Designing a nanobody against a cupin domain

The site on this cupin type-1 domain-containing protein poses a problem of mixed chemistry. Its beta strands present aromatic rings alongside acidic side chains, and a helix contributes an arginine. A binder has to cover the greasy surfaces without leaving polar groups cut off from both water and a bonding partner.

The target sequence: MVETYNIGSRSECERLVKSWGFKHVFTWADGSNAYYPPHTHGGLTTHLIRRGTMTIAYPDDNAKSTSRDIKETFGVGARVDVPAGKRHEVWIGDEGCEYVIGE

The starting binder, a 123-residue nanobody: AVQLQASGGGFVQPGGSLRLSCAASGFSFYSYAIGWFRQAPGKEREFVSAIIGFLGITYYADSVKGRFTISRDNSKNTVYLQMNSLRAEDTATYYCAALQNNNVYRADKYDYWGQGTQVTVSS

The predicted pose of the binder on its target:
Amino acid sequence: MVETYNIGSRSECERLVKSWGFKHVFTWADGSNAYYPPHTHGGLTTHLIRRGTMTIAYPDDNAKSTSRDIKETFGVGARVDVPAGKRHEVWIGDEGCEYVIGE
Amino acid sequence: AVQLQASGGGFVQPGGSLRLSCAASGFSFYSYAIGWFRQAPGKEREFVSAIIGFLGITYYADSVKGRFTISRDNSKNTVYLQMNSLRAEDTATYYCAALQNNNVYRADKYDYWGQGTQVTVSS
Repeated sequence: MVETYNIGSRSECERLVKSWGFKHVFTWADGSNAYYPPHTHGGLTTHLIRRGTMTIAYPDDNAKSTSRDIKETFGVGARVDVPAGKRHEVWIGDEGCEYVIGE
Repeated sequence: AVQLQASGGGFVQPGGSLRLSCAASGFSFYSYAIGWFRQAPGKEREFVSAIIGFLGITYYADSVKGRFTISRDNSKNTVYLQMNSLRAEDTATYYCAALQNNNVYRADKYDYWGQGTQVTVSS
């Protein structure tokens, strides 16, 4: 089971993400069904979901695996970490998604 | 205070090139989408191009695809619009603006706007 966090105000969520040790923290809000093709970040990146859902896949893991393509969907309260340099692909749910990004 | 400063406009012949710059102070472009819009006299403001700072993902209006390139330099807190193969219809005041979501095409969703820089393409 993925551990979920209690979600308060935007400011409370940004402070929580800062408390995890991330130096650059901001809130991003995507509209319905936004899509981000495979991309990378230079460092470890976290996403604390405040509203809606996001679905993530890791194309390089799927290409190496003999199992099915794996996509994971995360909702309110989930912390989603992406390691430095890891290619990932993101789909935003029908209701959009608001999340706090930490880097 | 948050400020955006667009620069690099000027007079150029058809087929020529210009590079516009959008520099921010008071906040980091990294956490924003930065959009370029343009407005000719008597016309509505129109979307030109955008880039998401932390992702580097770019967007272009169909009328400029293949001719304009948007880029960023996060260390200088600056976004650039390289405009090649310029045409008379590109004549407009160009504005840069900042937004914290991916509604990049919608001028009414941008929170901060810079002063415009004039681009004139004429023989």

Every structure and binding outcome here comes from computational prediction, not measurement. Residues are numbered sequentially along each chain, not by an antibody scheme. Each step mutates the binding loops (CDR1, CDR2 and CDR3) of the running best, initially the starting design, and is compared with it.

1. Q: In A33E/I52V, binder A33 in CDR1 starts out grazing target W28, while I52 in CDR2 rests against that ring. Does predicted binding drop? A: Yes, sharply, and the pair is discarded. The variant cannot be placed reliably on the target. A charge beside the tryptophan may be costly, as may the shorter reach of valine.

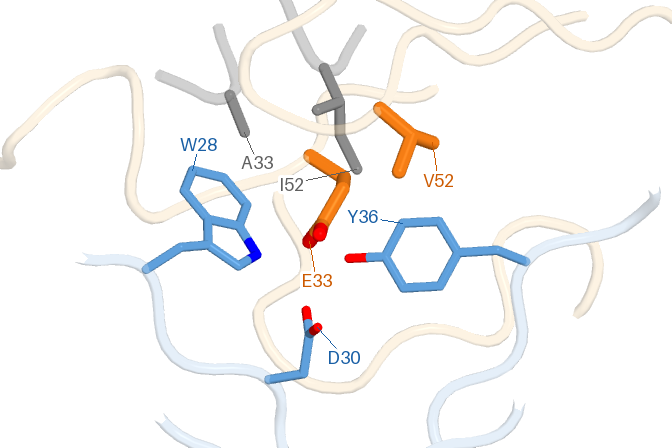
A33E/I52V near target W28, D30 and Y36, with old side chains gray, new ones orange and target residues blue. Here and below, any dashes link polar atoms that lie close in one sampled model; the discussion ignores those that don't recur across predictions.

2. Q: A33Y/I52V alters the same neighbors of target W28, this time with a ring at binder position 33. True or false: it costs predicted binding. A: True, a great deal, so it is set aside. No dependable binding geometry emerges. The shared I52V is a suspect, but glutamate and tyrosine could both be too large to replace alanine.

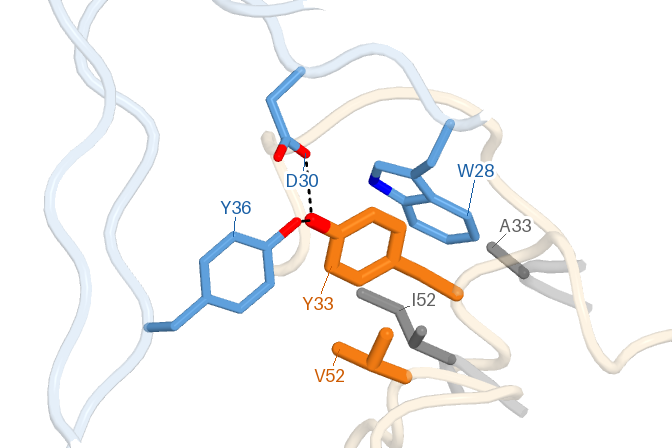
A33Y/I52V with target W28, D30 and Y36.

3. Q: Y32F/I52W removes a hydroxyl from binder Y32, which brushes target W28, and enlarges I52, which leans on it. In short, what is the expected effect? A: Much weaker binding, and the running best stands. The new contacts are uncertain. Both smaller and larger replacements have now fared badly at 52, suggesting a close fit, though neither is tested alone.

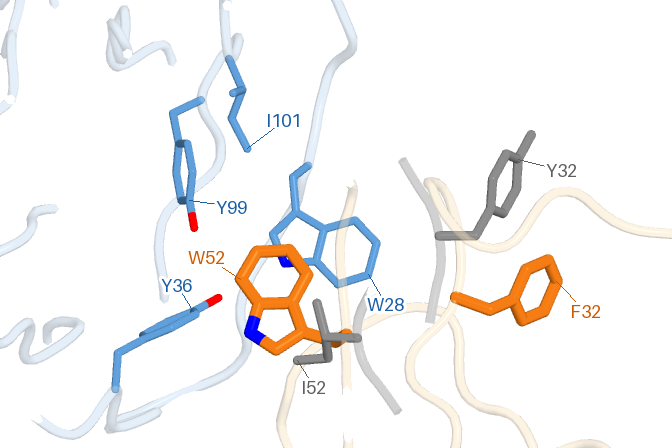
Y32F/I52W with target W28, Y36, Y99 and I101.

4. Q: Binder F54 in CDR2 nestles against target F26, W28 and I101, while N102 in CDR3 meets target D30. Any predicted benefit from F54M/N102Y? A: None. It is a large liability and is dropped. The modelled complex is too uncertain to read, but flexible methionine may be a poor substitute for a flat ring among aromatic neighbors. The bulkier tyrosine could also contribute.

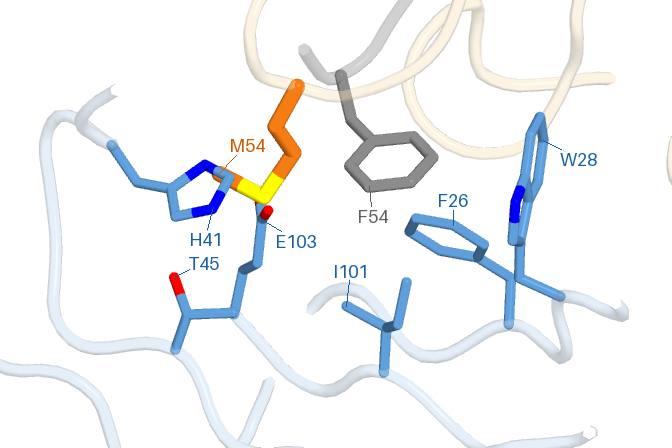
F54M, laid onto the earlier design's pose, with target F26, W28, H41, T45, I101 and E103.

5. Q: S31K/I52T changes binder S31, the CDR1 residue against target F26, and I52, against target W28. In which direction does it push predicted binding? A: Steeply downward, so neither mutation stays. There is no trustworthy pose to inspect. Threonine plausibly offers the tryptophan too little hydrocarbon, and lysine may fit poorly where a small serine sat.

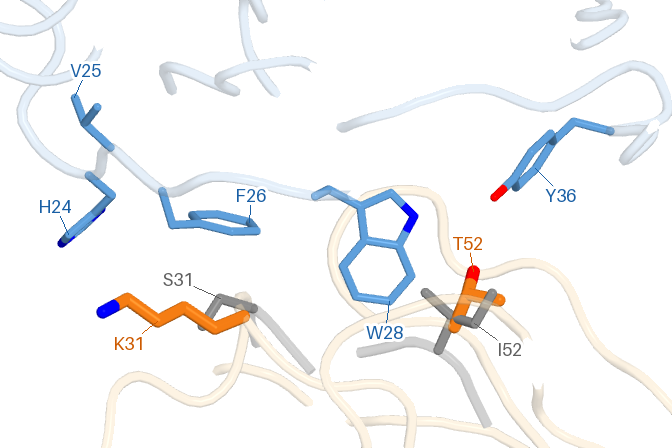
S31K/I52T with target H24, V25, F26, W28 and Y36.

6. Q: Binder S31 adjoins target F26, and L55 in CDR2 lies against target Y36 and H39. Does S31F/L55S improve predicted affinity? A: No, it drops, and the running best is unchanged. The variant's placement is unresolved. Serine probably gives up leucine's cover of the target rings, and any stacking by the new phenylalanine seems not to compensate.

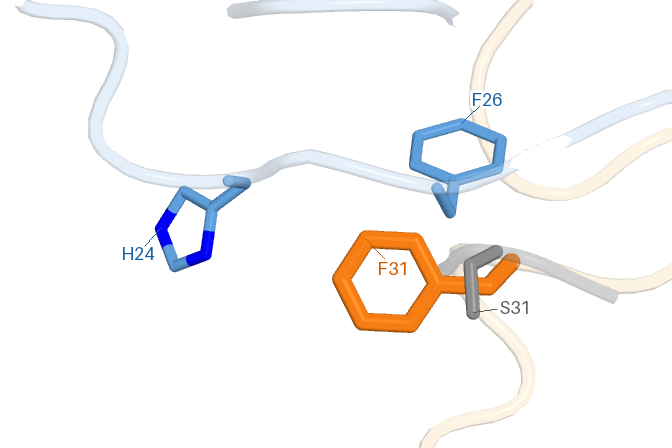
S31F with target H24 and F26.

7. Q: Judge L55Q/N101K, which replaces the binder's leucine at target Y36 and H39 and its CDR3 asparagine at target A29. Does modelled binding fall? A: Yes, it falls, and the pair is left behind. New contacts cannot be assigned with confidence. Glutamine has more reach than serine but is still polar, which may be the trouble; the added positive charge is another candidate.

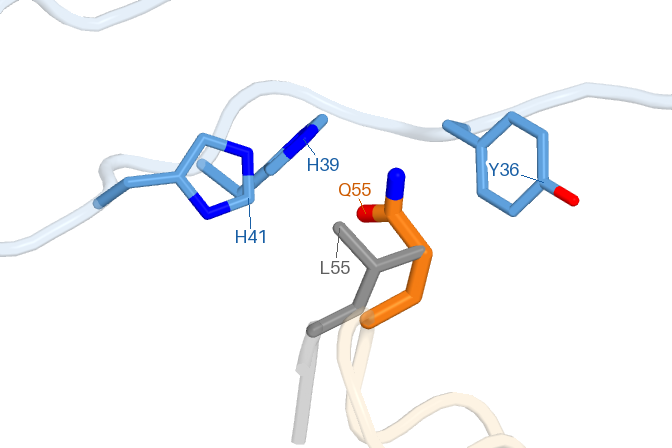
L55Q with target Y36, H39 and H41.

8. Q: Binder Y30 in CDR1 presses against target F26 and E103, hydrogen bonding to the latter, while L55 covers target Y36 and H39. True or false: Y30N/L55S sacrifices predicted binding. A: True, binding is lost, and the variant is rejected. Its position on the target is unclear. Asparagine may be too short to replace tyrosine's hydrogen bond, although L55S could account for the loss too.

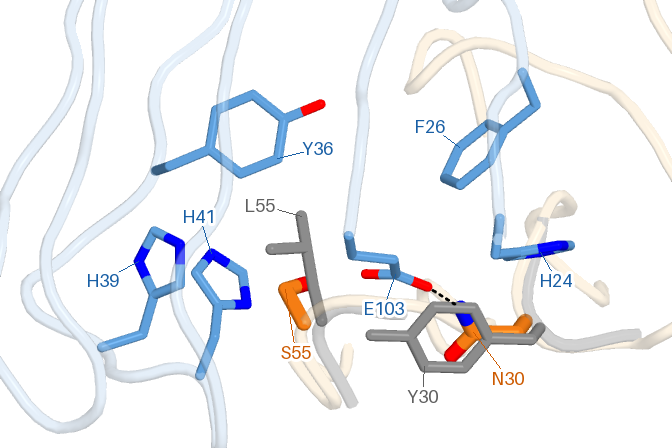
Y30N/L55S with target H24, F26, Y36, H39, H41 and E103.

9. Q: S31M/L55D revisits the binder's serine at target F26 and its leucine at target Y36 and H39. Briefly, what should we expect? A: Diminished predicted binding, so the starting design remains. No reliable interface is modelled. Every polar replacement for L55 has accompanied a loss, hinting that this spot prefers hydrocarbon, though each comes with a second mutation.

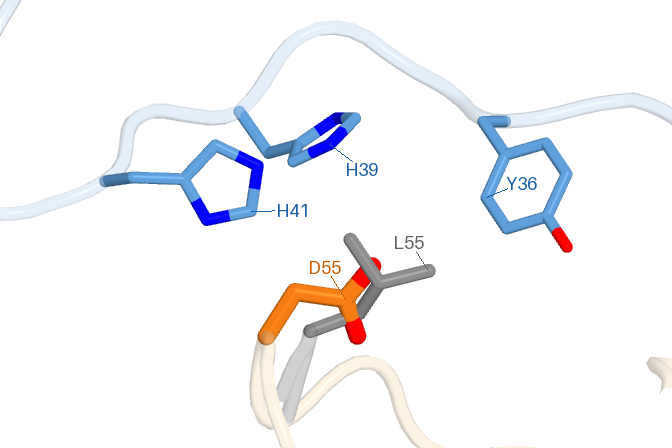
L55D with target Y36, H39 and H41.

10. Q: Binder F54 sits among target F26, W28 and I101, and Q100 in CDR3 hydrogen bonds to target R10. Any binding benefit from F54I/Q100M? A: None. The predicted penalty is heavy, and both are dropped. Without a credible pose, chemistry offers only possibilities: isoleucine lacks the ring's broad face, and methionine cannot match glutamine as a partner for arginine.

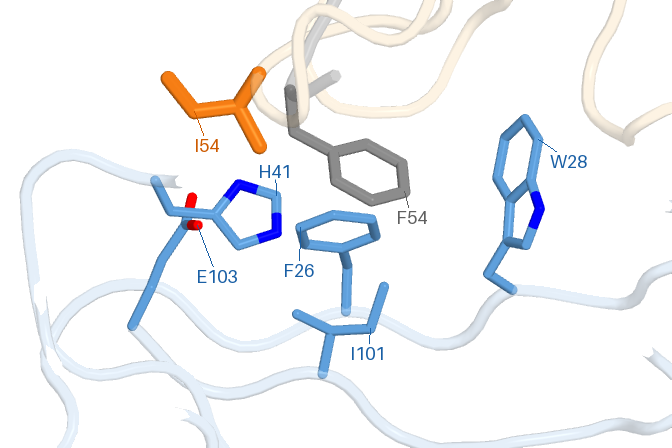
F54I with target F26, W28, H41, I101 and E103.

11. Q: N101V/N102H replaces the binder asparagines lying against target A29 and D30, respectively. Which way does predicted binding move? A: Downward, leaving the running best in place. The resulting contacts are in doubt. Branched valine or a histidine ring might disturb the way CDR3 follows this target strand.

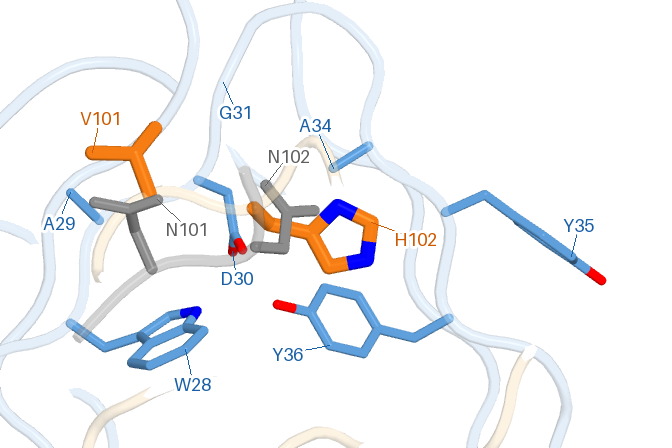
N101V/N102H with target W28, A29, D30, G31, A34, Y35 and Y36.

12. Q: Y30T/N101I removes the binder tyrosine that meets target F26 and bonds to target E103, along with the asparagine beside target A29. Could you tell me whether affinity improves? A: No, predicted affinity plunges, and neither is kept. The binder has no well-defined placement. Threonine probably cannot span the tyrosine's contacts, and a branched hydrocarbon may again be unwelcome at binder position 101.

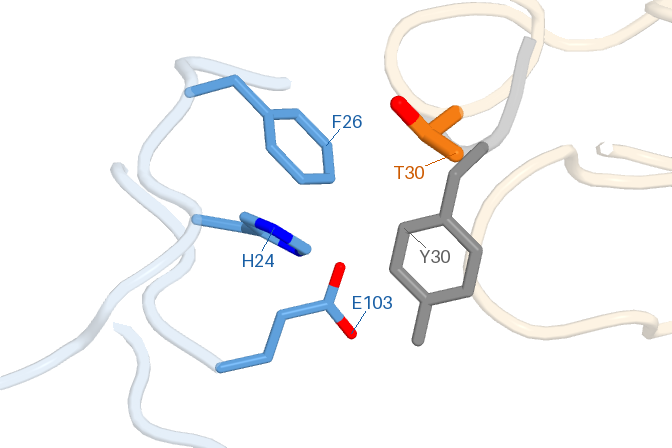
Y30T with target H24, F26 and E103.

13. Q: Judge G53V/N103E. Neither binder G53 in CDR2 nor N103 in CDR3 touches the target consistently. Does predicted binding drop? A: No, it climbs, and this becomes the running best. Binder E103 now rests against target G31, a loop residue, while V53 still has no regular partner. The added contact may help, or valine may stiffen CDR2; the pair cannot be separated.

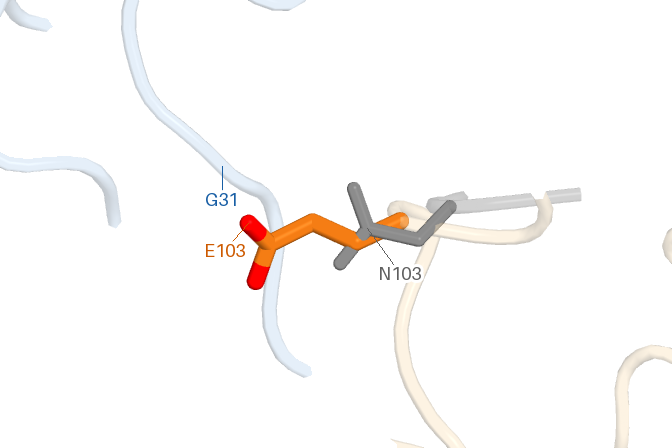
Binder mutation N103E with target G31.

14. Q: In CDR3, binder L99 skims target W28 and N101 lies against target A29. True or false: L99T/N101E costs binding. A: False; predicted binding rises, and both mutations carry forward. T99 and E101 keep their predecessors' contacts, while the unchanged binder N102 gains contact with target W28. The pair may let the loop settle more snugly along the strand.

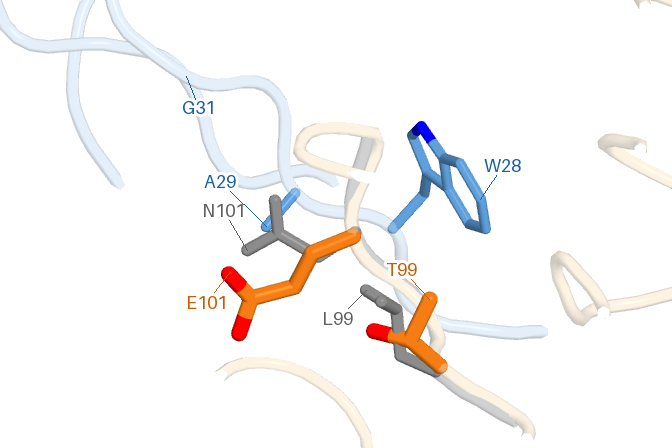
L99T/N101E with target W28, A29 and G31.

15. Q: F54Y/I57G adds a hydroxyl to the binder ring facing target F26, W28 and I101, and removes the CDR2 side chain resting on target Y36. In a word or two, what is the expected effect? A: Greatly diminished binding, so the step 14 design stays. The new arrangement is uncertain. Burying a hydroxyl could be costly, and glycine may both lose packing and loosen the loop.

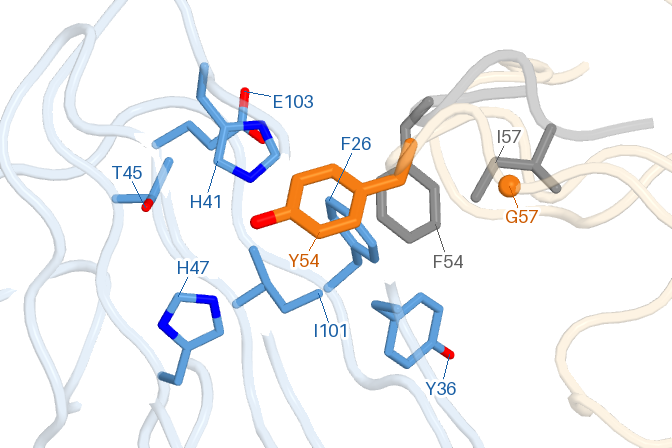
F54Y/I57G with target F26, Y36, H41, T45, H47, I101 and E103.

16. Q: Binder Y30 and S31 both contact target F26, and Y30 also lies against and hydrogen bonds to target E103. Any benefit from Y30V/S31T? A: None. It is a major predicted liability and is discarded. T31 still meets target F26, but V30 makes no lasting contact. Farther away, binder N102 loses its contact with target W28 and its hydrogen bond to the target G31 backbone, bonding to target Y36 instead. Losing the tyrosine seems the likelier cause, though S31T may contribute.

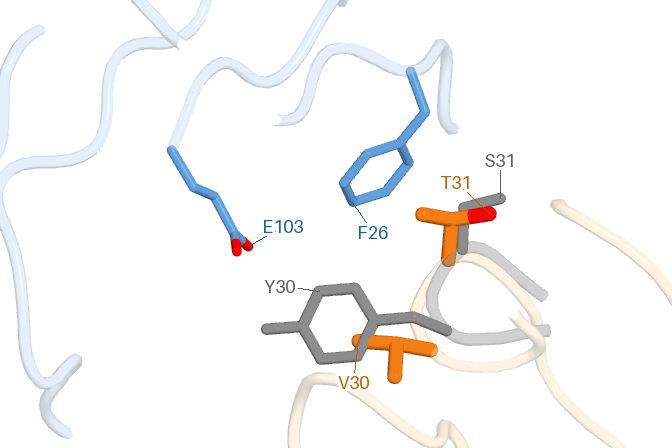
Y30V/S31T with target F26 and E103.

17. Q: Y105R/A107Q changes binder CDR3 residues that have no persistent contact with the target. In which direction does it push predicted binding? A: Upward, and it becomes the running best. Neither R105 nor Q107 engages the target consistently either, so the contacts do not explain the gain.

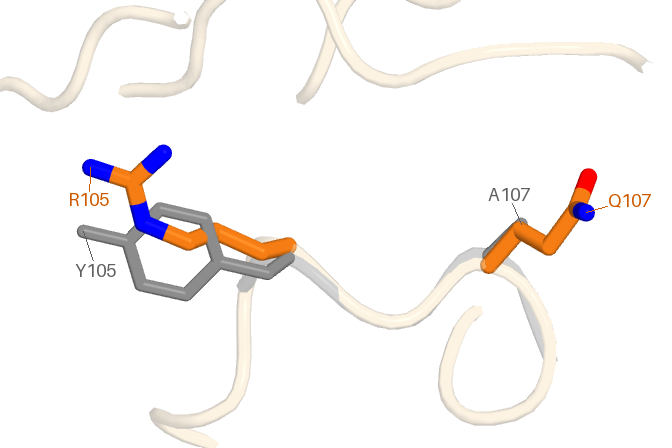
Y105R/A107Q, with no target residue close enough to be drawn.

The best design overall carries G53V/L99T/N101E/N103E/Y105R/A107Q. It is predicted to bind far better than the start, although confidence in its modelled interface is only moderate.

Its sequence: AVQLQASGGGFVQPGGSLRLSCAASGFSFYSYAIGWFRQAPGKEREFVSAIIVFLGITYYADSVKGRFTISRDNSKNTVYLQMNSLRAEDTATYYCAATQENEVRRQDKYDYWGQGTQVTVSS

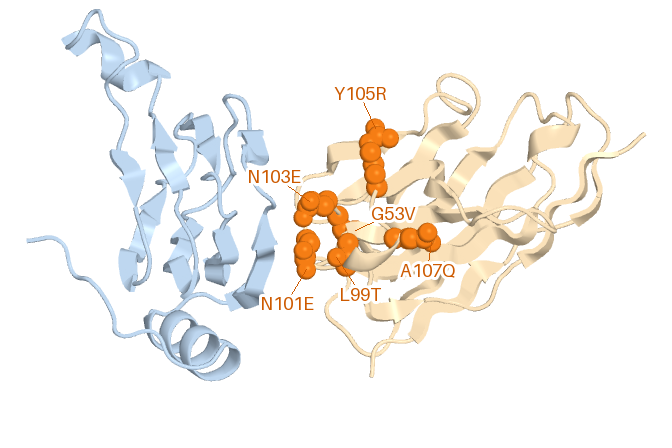
The whole final complex, with the target pale blue, the binder pale orange and the side chains that differ from the start as orange spheres.

What does this target want from a binder? The predictions favor a closely fitted hydrophobic surface over its aromatic residues. Binder F54 meets target F26, W28 and I101, binder I52 covers target W28, and binder L55 and I57 lie against target Y36. In CDR1, they favor a tyrosine at 30, whose ring reaches target F26 and which can hydrogen bond to target E103, with a small serine beside it at 31.

In CDR3, the predictions favor polar residues running along the target strand. Binder Q100 hydrogen bonds to target R10, and both Q100 and N102 touch target W28 and pair backbone to backbone with target A29. N102 also contacts target D30 and bonds to the backbone of target G31. Glutamates at binder positions 101 and 103 rest against target A29 and G31, respectively.

The predictions disfavor replacing binder Y30, I52 or F54, even with close relatives, and also making L55 polar, enlarging A33, or putting lysine or a branched hydrocarbon at 101. Because every mutation comes paired with another, these are patterns rather than isolated effects. The favored approach is to preserve the aromatic and aliphatic core and adjust the positions around it, especially in CDR3.